Scientist: The target is an anti-sigma factor antagonist from Actinomycetota: MTLELKEAEYNSCLVISIFGEVDMGSSPQLRTKIIRSVNEGHVNLILDLTSVDFLDSAGLGTIIGALRRVRSQNGDLLLVCPEERIQSIFMLCDLDKVFKFYLTSNEAVDAYKGINSL

The starting nanobody, numbered sequentially along its chain, is: QVQLVESGGGLVQAGGSLRLSCAASGSISNILLKGWYRQAPGKERELVAAINIDGIIAYADSVKGRFTISRDNAKNTVYLQMNSLKPEDTAVYYCNFRTPTRSGGFYWSERYWGKGTPVTVSS

All structures and outcomes here are computed predictions, untested by experiment.

The first variant combines N30S, I56A and F106L. In the binder, Asn30 (CDR1) hydrogen-bonds to target Glu84, Ile56 (CDR2) rests on Leu92, and Phe106 (CDR3) on Lys100. Does this help or hurt binding?

Colleague: It is predicted to hurt. Leu106 adds target Tyr102 and binder Ala58 meets Leu92, but Ser30 and Ala56 hardly reach their partners, probably being too short. The start remains the template, our best design so far.

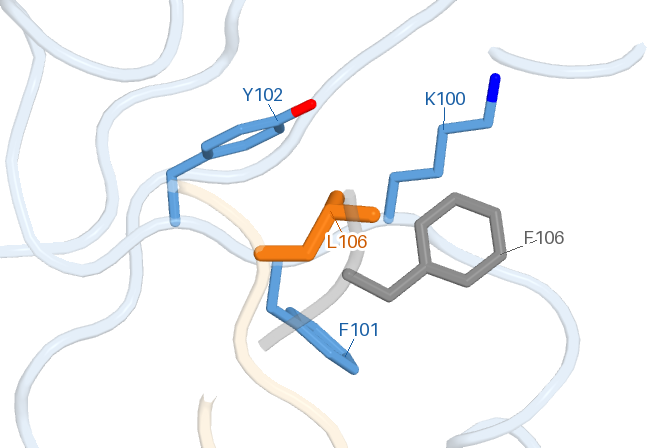
F106L beside target Lys100, Phe101 and Tyr102, with the old side chain gray, the new orange and the target blue. In every panel, a dashed line is a polar contact in that particular model; the discussion ignores those that don't recur across predictions.

Scientist: Binder Asn52, in CDR2, hydrogen-bonds to target Ser88 and touches Leu92. Could N52I, with I56M and F106R, tighten the hold?

Colleague: No, the predicted hold stays similar, so the template stands. Ile52 trades the hydrogen bond for contact with target Ile89, Met56 keeps Leu92, and Arg106 adds Tyr102. Framework Tyr37 loses its hydrogen bond to target Asp94. Gains and losses may cancel.

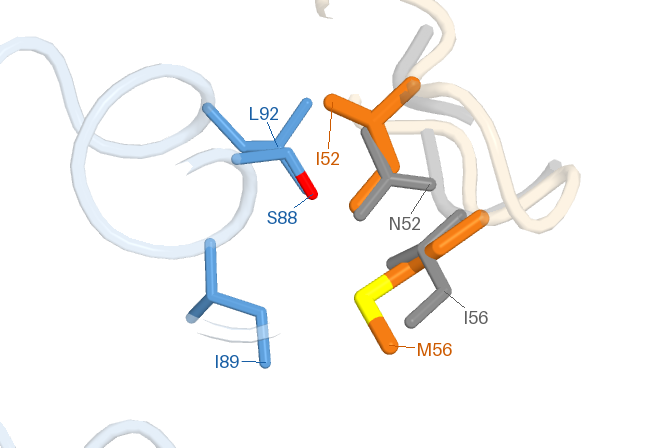
N52I and I56M near target Ser88, Ile89 and Leu92.

Scientist: Binder Ser109, in CDR3, hydrogen-bonds to target Asp96. After S109T and F106R, does binding go down?

Colleague: No, predicted binding rises, making this the template. Thr109 keeps that bond and adds target Met91, plausibly through its extra methyl. Arg106 lies against Lys100 and Tyr102, while binder Arg102 loses its salt bridge to Glu107. Either mutation could be responsible.

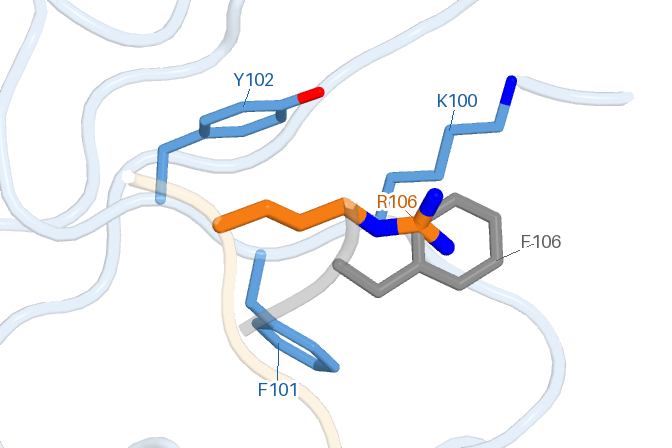
F106R beside target Lys100, Phe101 and Tyr102.

Scientist: Binder Arg98, in CDR3, forms salt bridges with target Asp94 and Asp96 and hydrogen-bonds to Met91's backbone. What should R98L with T109M do?

Colleague: Expected binding falls sharply, with no reliable bound structure. Removing both a charge and a hydroxyl probably leaves the aspartates poorly partnered.

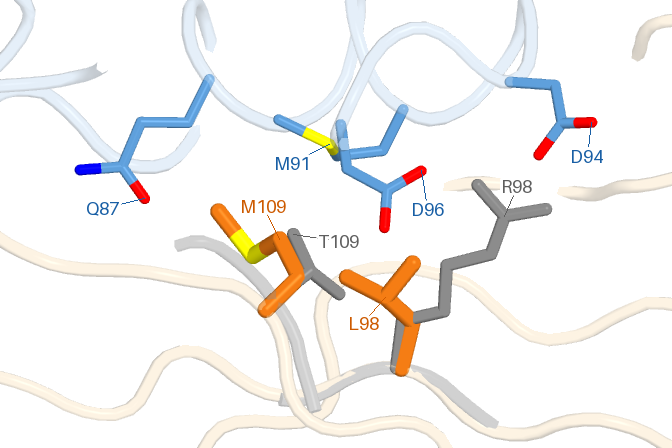
R98L and T109M near target Met91, Asp94 and Asp96.

Scientist: Binder Leu32 touches target Glu84 and Met91, and Asp54 pairs with Arg85. Would L32N, N52A and D54Q keep, gain or lose binding?

Colleague: Likely lose. Gln54 hydrogen-bonds to target Ser88 and Glu84's backbone but gives up the salt bridge. Asn32 retains only Met91, and Ala52 scarcely reaches Ser88. The new bonds apparently cannot compensate.

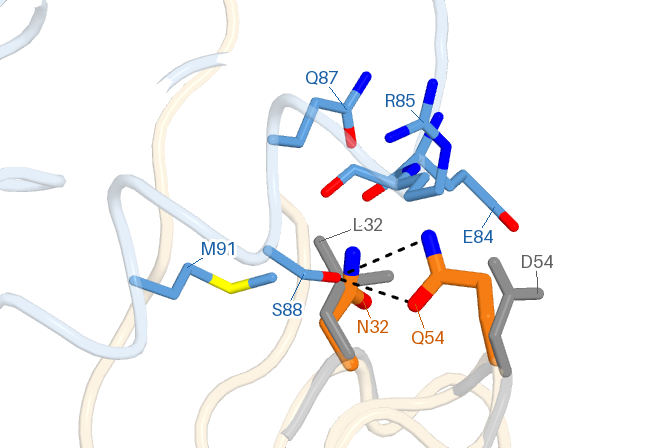
D54Q and L32N near target Glu84, Arg85, Ser88 and Met91, the old binder overlaid on the new pose.

Scientist: In CDR3, Tyr107 pairs backbones with target Phe101 and touches Cys81, Gln87, Tyr102 and Leu103. Binder Arg111 bridges to Asp94 and Asp96, near Lys97. Would binding suffer with Y107G and R111K?

Colleague: Yes, severely in the prediction, which finds no dependable pose. Lysine preserves the charge, so I suspect glycine, which removes packing and adds flexibility.

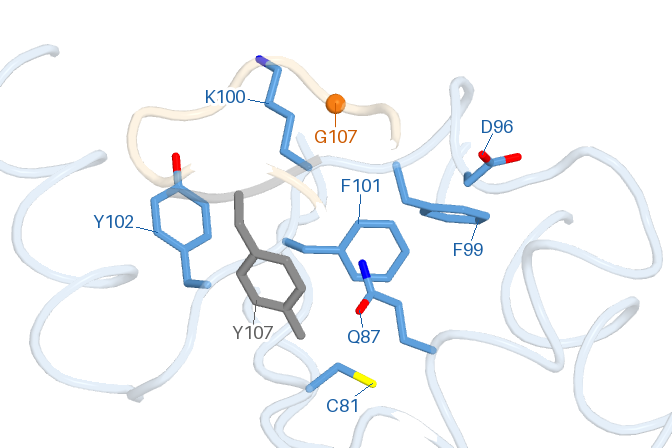
Y107G near target Cys81, Gln87 and Phe101, overlaid on the earlier pose.

Scientist: Do L32A and R106L help or hurt? Leu32 contacts target Glu84 and Met91; Arg106 contacts Lys100 and Tyr102.

Colleague: They are predicted to hurt greatly, leaving the placement uncertain. An earlier variant still docked with Leu106, so lost packing at binder position 32 seems likelier.

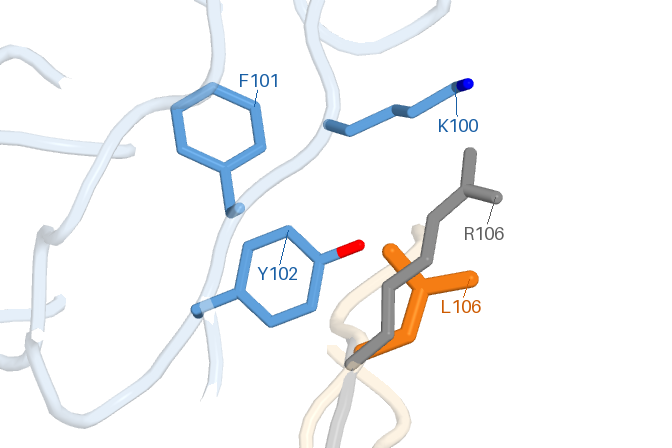
R106L beside target Lys100, Phe101 and Tyr102.

Scientist: Could N52E and R98D give a tighter hold? They replace the partners of target Ser88 and of Asp94 and Asp96.

Colleague: No, the modelled hold is far looser, with no convincing complex. Asp98 would probably repel those aspartates, and Glu52 would put charge beside hydrophobic Leu92.

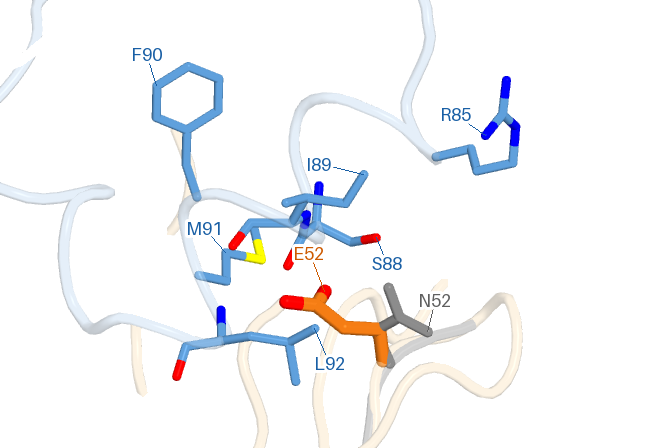
N52E near target Ser88, Ile89 and Leu92, overlaid on the earlier pose.

Scientist: Binder Leu33 sits on target Met91 and Leu92, and Thr109 on Met91 and Asp96. Does binding drop after L33D and T109Q?

Colleague: Yes, predicted binding drops steeply and no clear pose emerges. Burying aspartate against that oily patch would be costly, and glutamine may fit poorly too.

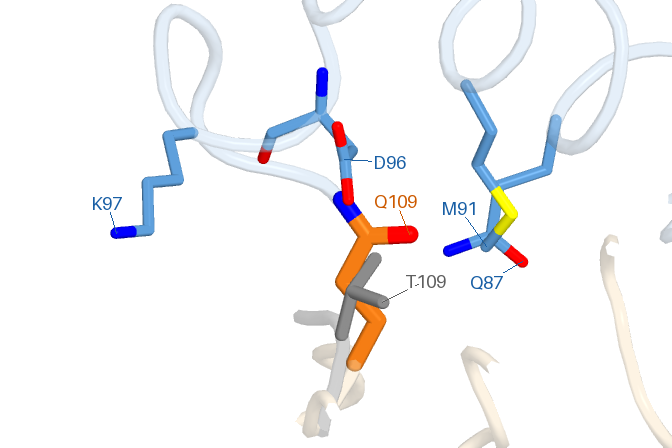
T109Q near target Met91 and Asp96, overlaid on the earlier pose.

Scientist: What is expected from I53L and R98Y? Ile53 leans on target Arg85, and Arg98 pairs with the aspartates.

Colleague: Much weaker predicted binding, without a trustworthy pose. Tyrosine cannot replace the salt bridges, which seems more consequential than exchanging isoleucine for leucine.

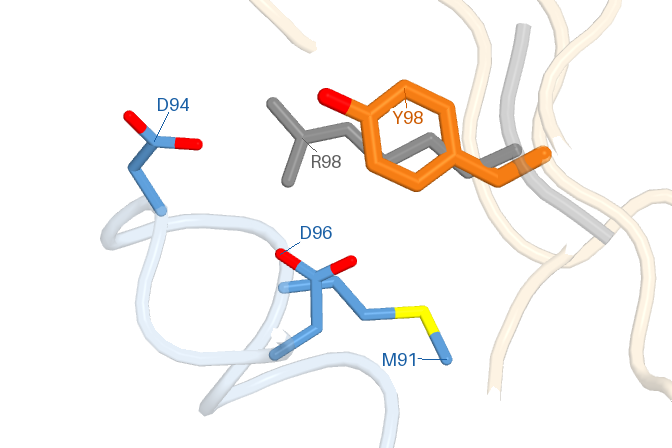
R98Y near target Met91, Asp94 and Asp96.

Scientist: Binder Ala50 grazes target Leu92, while Arg111 pairs with Asp94 and Asp96. Would A50W with R111Q keep, gain or lose binding?

Colleague: Likely lose a great deal; the binder has no settled position. Tryptophan may crowd the interface, though glutamine also removes salt bridges.

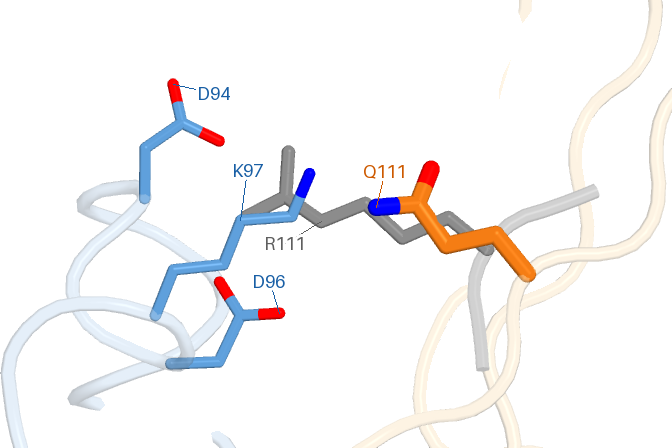
R111Q near target Asp94, Asp96 and Lys97.

Scientist: Would binding suffer with N30Y, G105S and R106W? Asn30 bonds to target Glu84, Gly105 skims Tyr102, Leu103 and Glu107, and Arg106 meets Lys100 and Tyr102.

Colleague: Yes, heavily in the prediction, with no reliable docking. Large rings or a stiffer CDR3 could interfere, but the cause is unresolved.

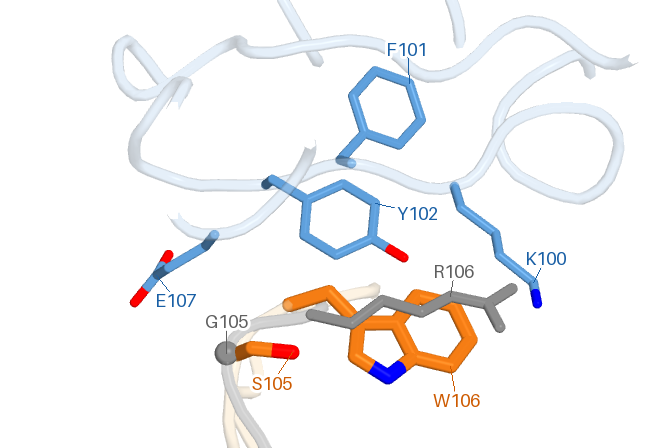
G105S and R106W near target Lys100, Tyr102 and Glu107.

Scientist: Binder Ile51 hardly contacts target Leu92, Tyr107 lies along Phe101, and Arg111 sits by the aspartates and Lys97. Do I51K, Y107L and R111D help or hurt?

Colleague: They are predicted to help, and all enter the template. Asp111 forms a salt bridge with target Lys97, plausibly turning repulsion into attraction. Leu107 touches less but keeps the backbone pairing with Phe101 and contact with Leu103. Binder Arg102 regains Glu107, while Lys51 stays peripheral.

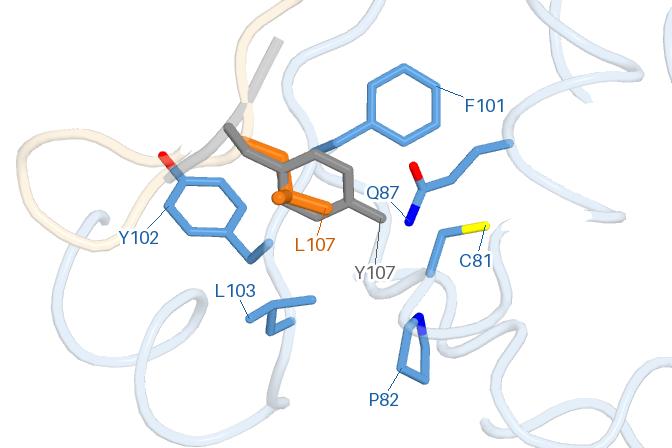
Y107L near target Gln87, Phe101 and Leu103.

Scientist: Could L107Y and D111R, reversing those mutations beside target Phe101 and Lys97, tighten the hold?

Colleague: No, the modelled hold loosens. Tyr107 recovers its broader contacts and Arg111 its aspartates, but Arg111 again neighbors positive Lys97. Since Lys51 remains, the Leu107 and Asp111 pair appears to carry the benefit, though their shares are unknown.

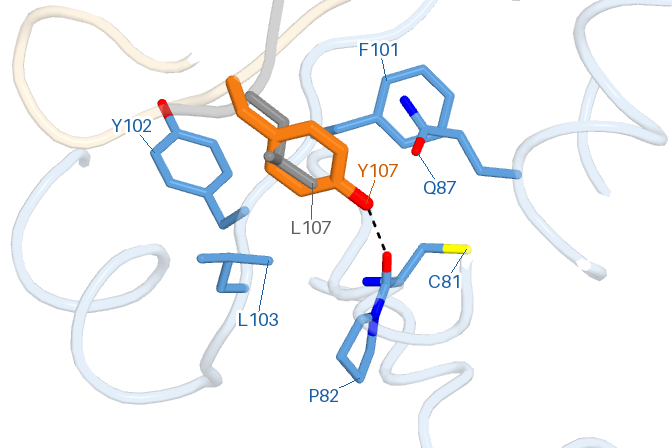
L107Y near target Cys81, Gln87 and Phe101.

Scientist: Binder Leu32 touches target Glu84, Gln87 and Met91; Arg102 touches Leu103 and pairs with Glu107. Does binding fall after L32Y and R102G?

Colleague: Yes, predicted binding falls a long way. Tyr32 hydrogen-bonds to target Glu84, but binder Asn30 loses its own bond there, and Gly102 makes no lasting contact. The tyrosine may merely swap partners while CDR3 loses support.

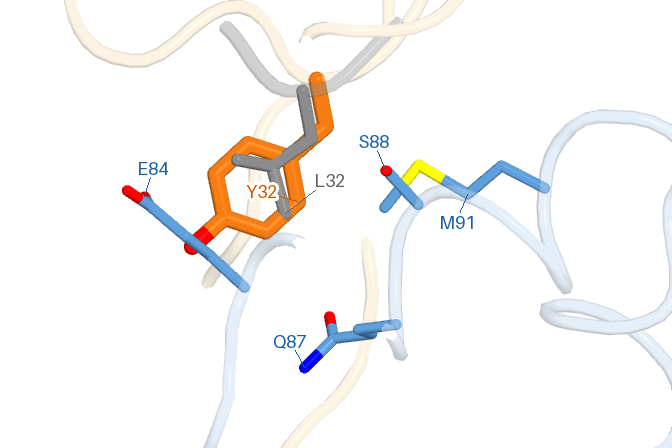
L32Y near target Glu84, Gln87 and Met91.

Scientist: What should L32N and A50Y do, replacing that same leucine and the alanine near target Leu92?

Colleague: They are expected to weaken binding greatly, with no credible pose. Asn32 has appeared in a weaker but docked variant, so bulk at binder position 50 is again suspect.

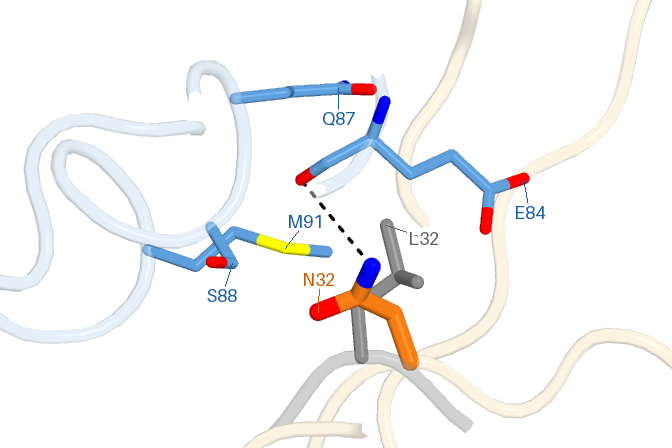
L32N near target Glu84, Gln87 and Met91.

Scientist: Leu33 covers target Met91 and Leu92, and Arg98 contacts Met91, Asp94 and Asp96. Would L33V with R98K keep, gain or lose binding?

Colleague: Likely gain, and both join the template. Val33 keeps the hydrophobic contacts and adds target Ser88. Lys98 retains Met91 and the Asp94 salt bridge but releases Asp96. Both preserve the original chemistry, though the contacts don't clearly explain the gain.

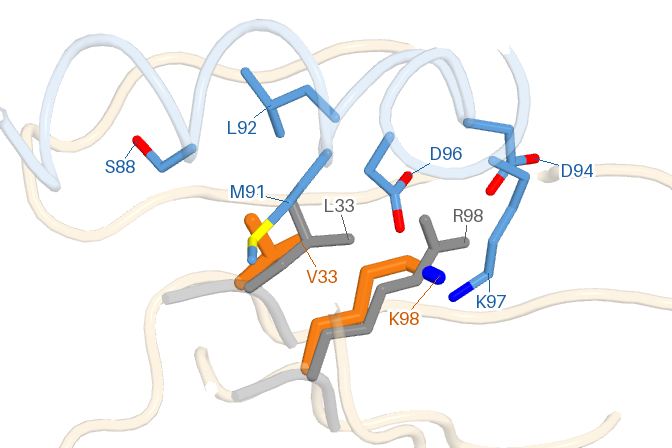
R98K and L33V near target Ser88, Met91, Leu92 and Asp94.

Scientist: Would binding suffer with N30T and L107G? Asn30 bonds to target Glu84, and Leu107 lies on Phe101, Tyr102 and Leu103.

Colleague: Yes, predicted binding suffers greatly and the pose shifts. Thr30 scarcely reaches Glu84, and Gly107 pairs backbones with target Asp96 instead of Phe101. Binder Val33 leaves Leu92, and Lys98 switches from Asp94 to Asp96. A side chain at 107 probably keeps CDR3 aligned.

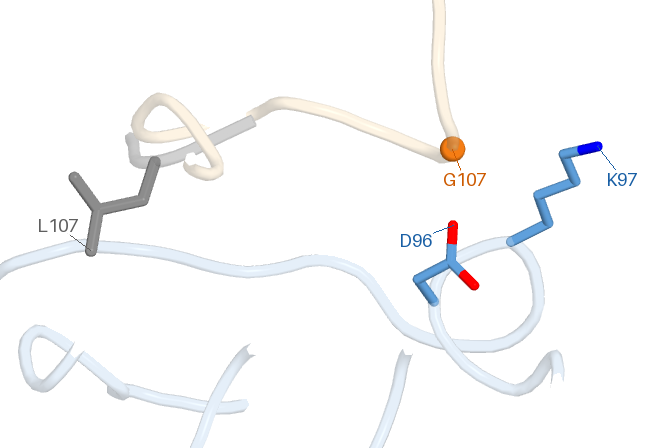
L107G near target Asp96 and Lys97, the old binder overlaid on the new pose.

Scientist: Which design is best overall?

Colleague: The template carrying L33V, I51K, R98K, F106R, Y107L, S109T and R111D. It has a confidently modelled interface and far better predicted binding than the start: QVQLVESGGGLVQAGGSLRLSCAASGSISNILVKGWYRQAPGKERELVAAKNIDGIIAYADSVKGRFTISRDNAKNTVYLQMNSLKPEDTAVYYCNFKTPTRSGGRLWTEDYWGKGTPVTVSS

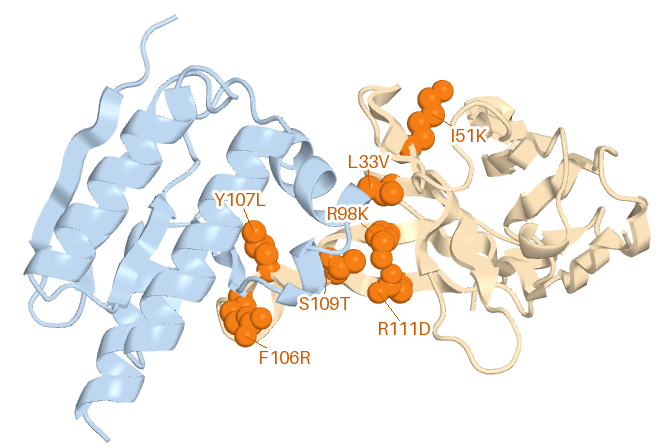
The final complex, with the target pale blue, the binder pale orange and side chains that differ from the start as orange spheres.

Scientist: What does this target want from a binder?

Colleague: The predictions favor hydrophobic cover for its helical Met91 and Leu92, from binder Leu32, Val33 and Ile56. Nearby, they favor polar partners: Asn30 for target Glu84, Asn52 for Ser88 and Asp54 for Arg85.

In CDR3, they favor a positive residue at 98 facing target Asp94, threonine at 109 bonding to Asp96, and aspartate at 111 facing Lys97. Binder Leu107 supports backbone pairing with the target's Phe101 strand, flanked by Arg106 on Lys100 and Tyr102 and Arg102 on Glu107.

They disfavor glycine at binder 107, large rings at 50, acid at 33, replacing Leu32, and losing the positive charge at 98. Mutations always came in combinations, so each single-position preference remains an inference.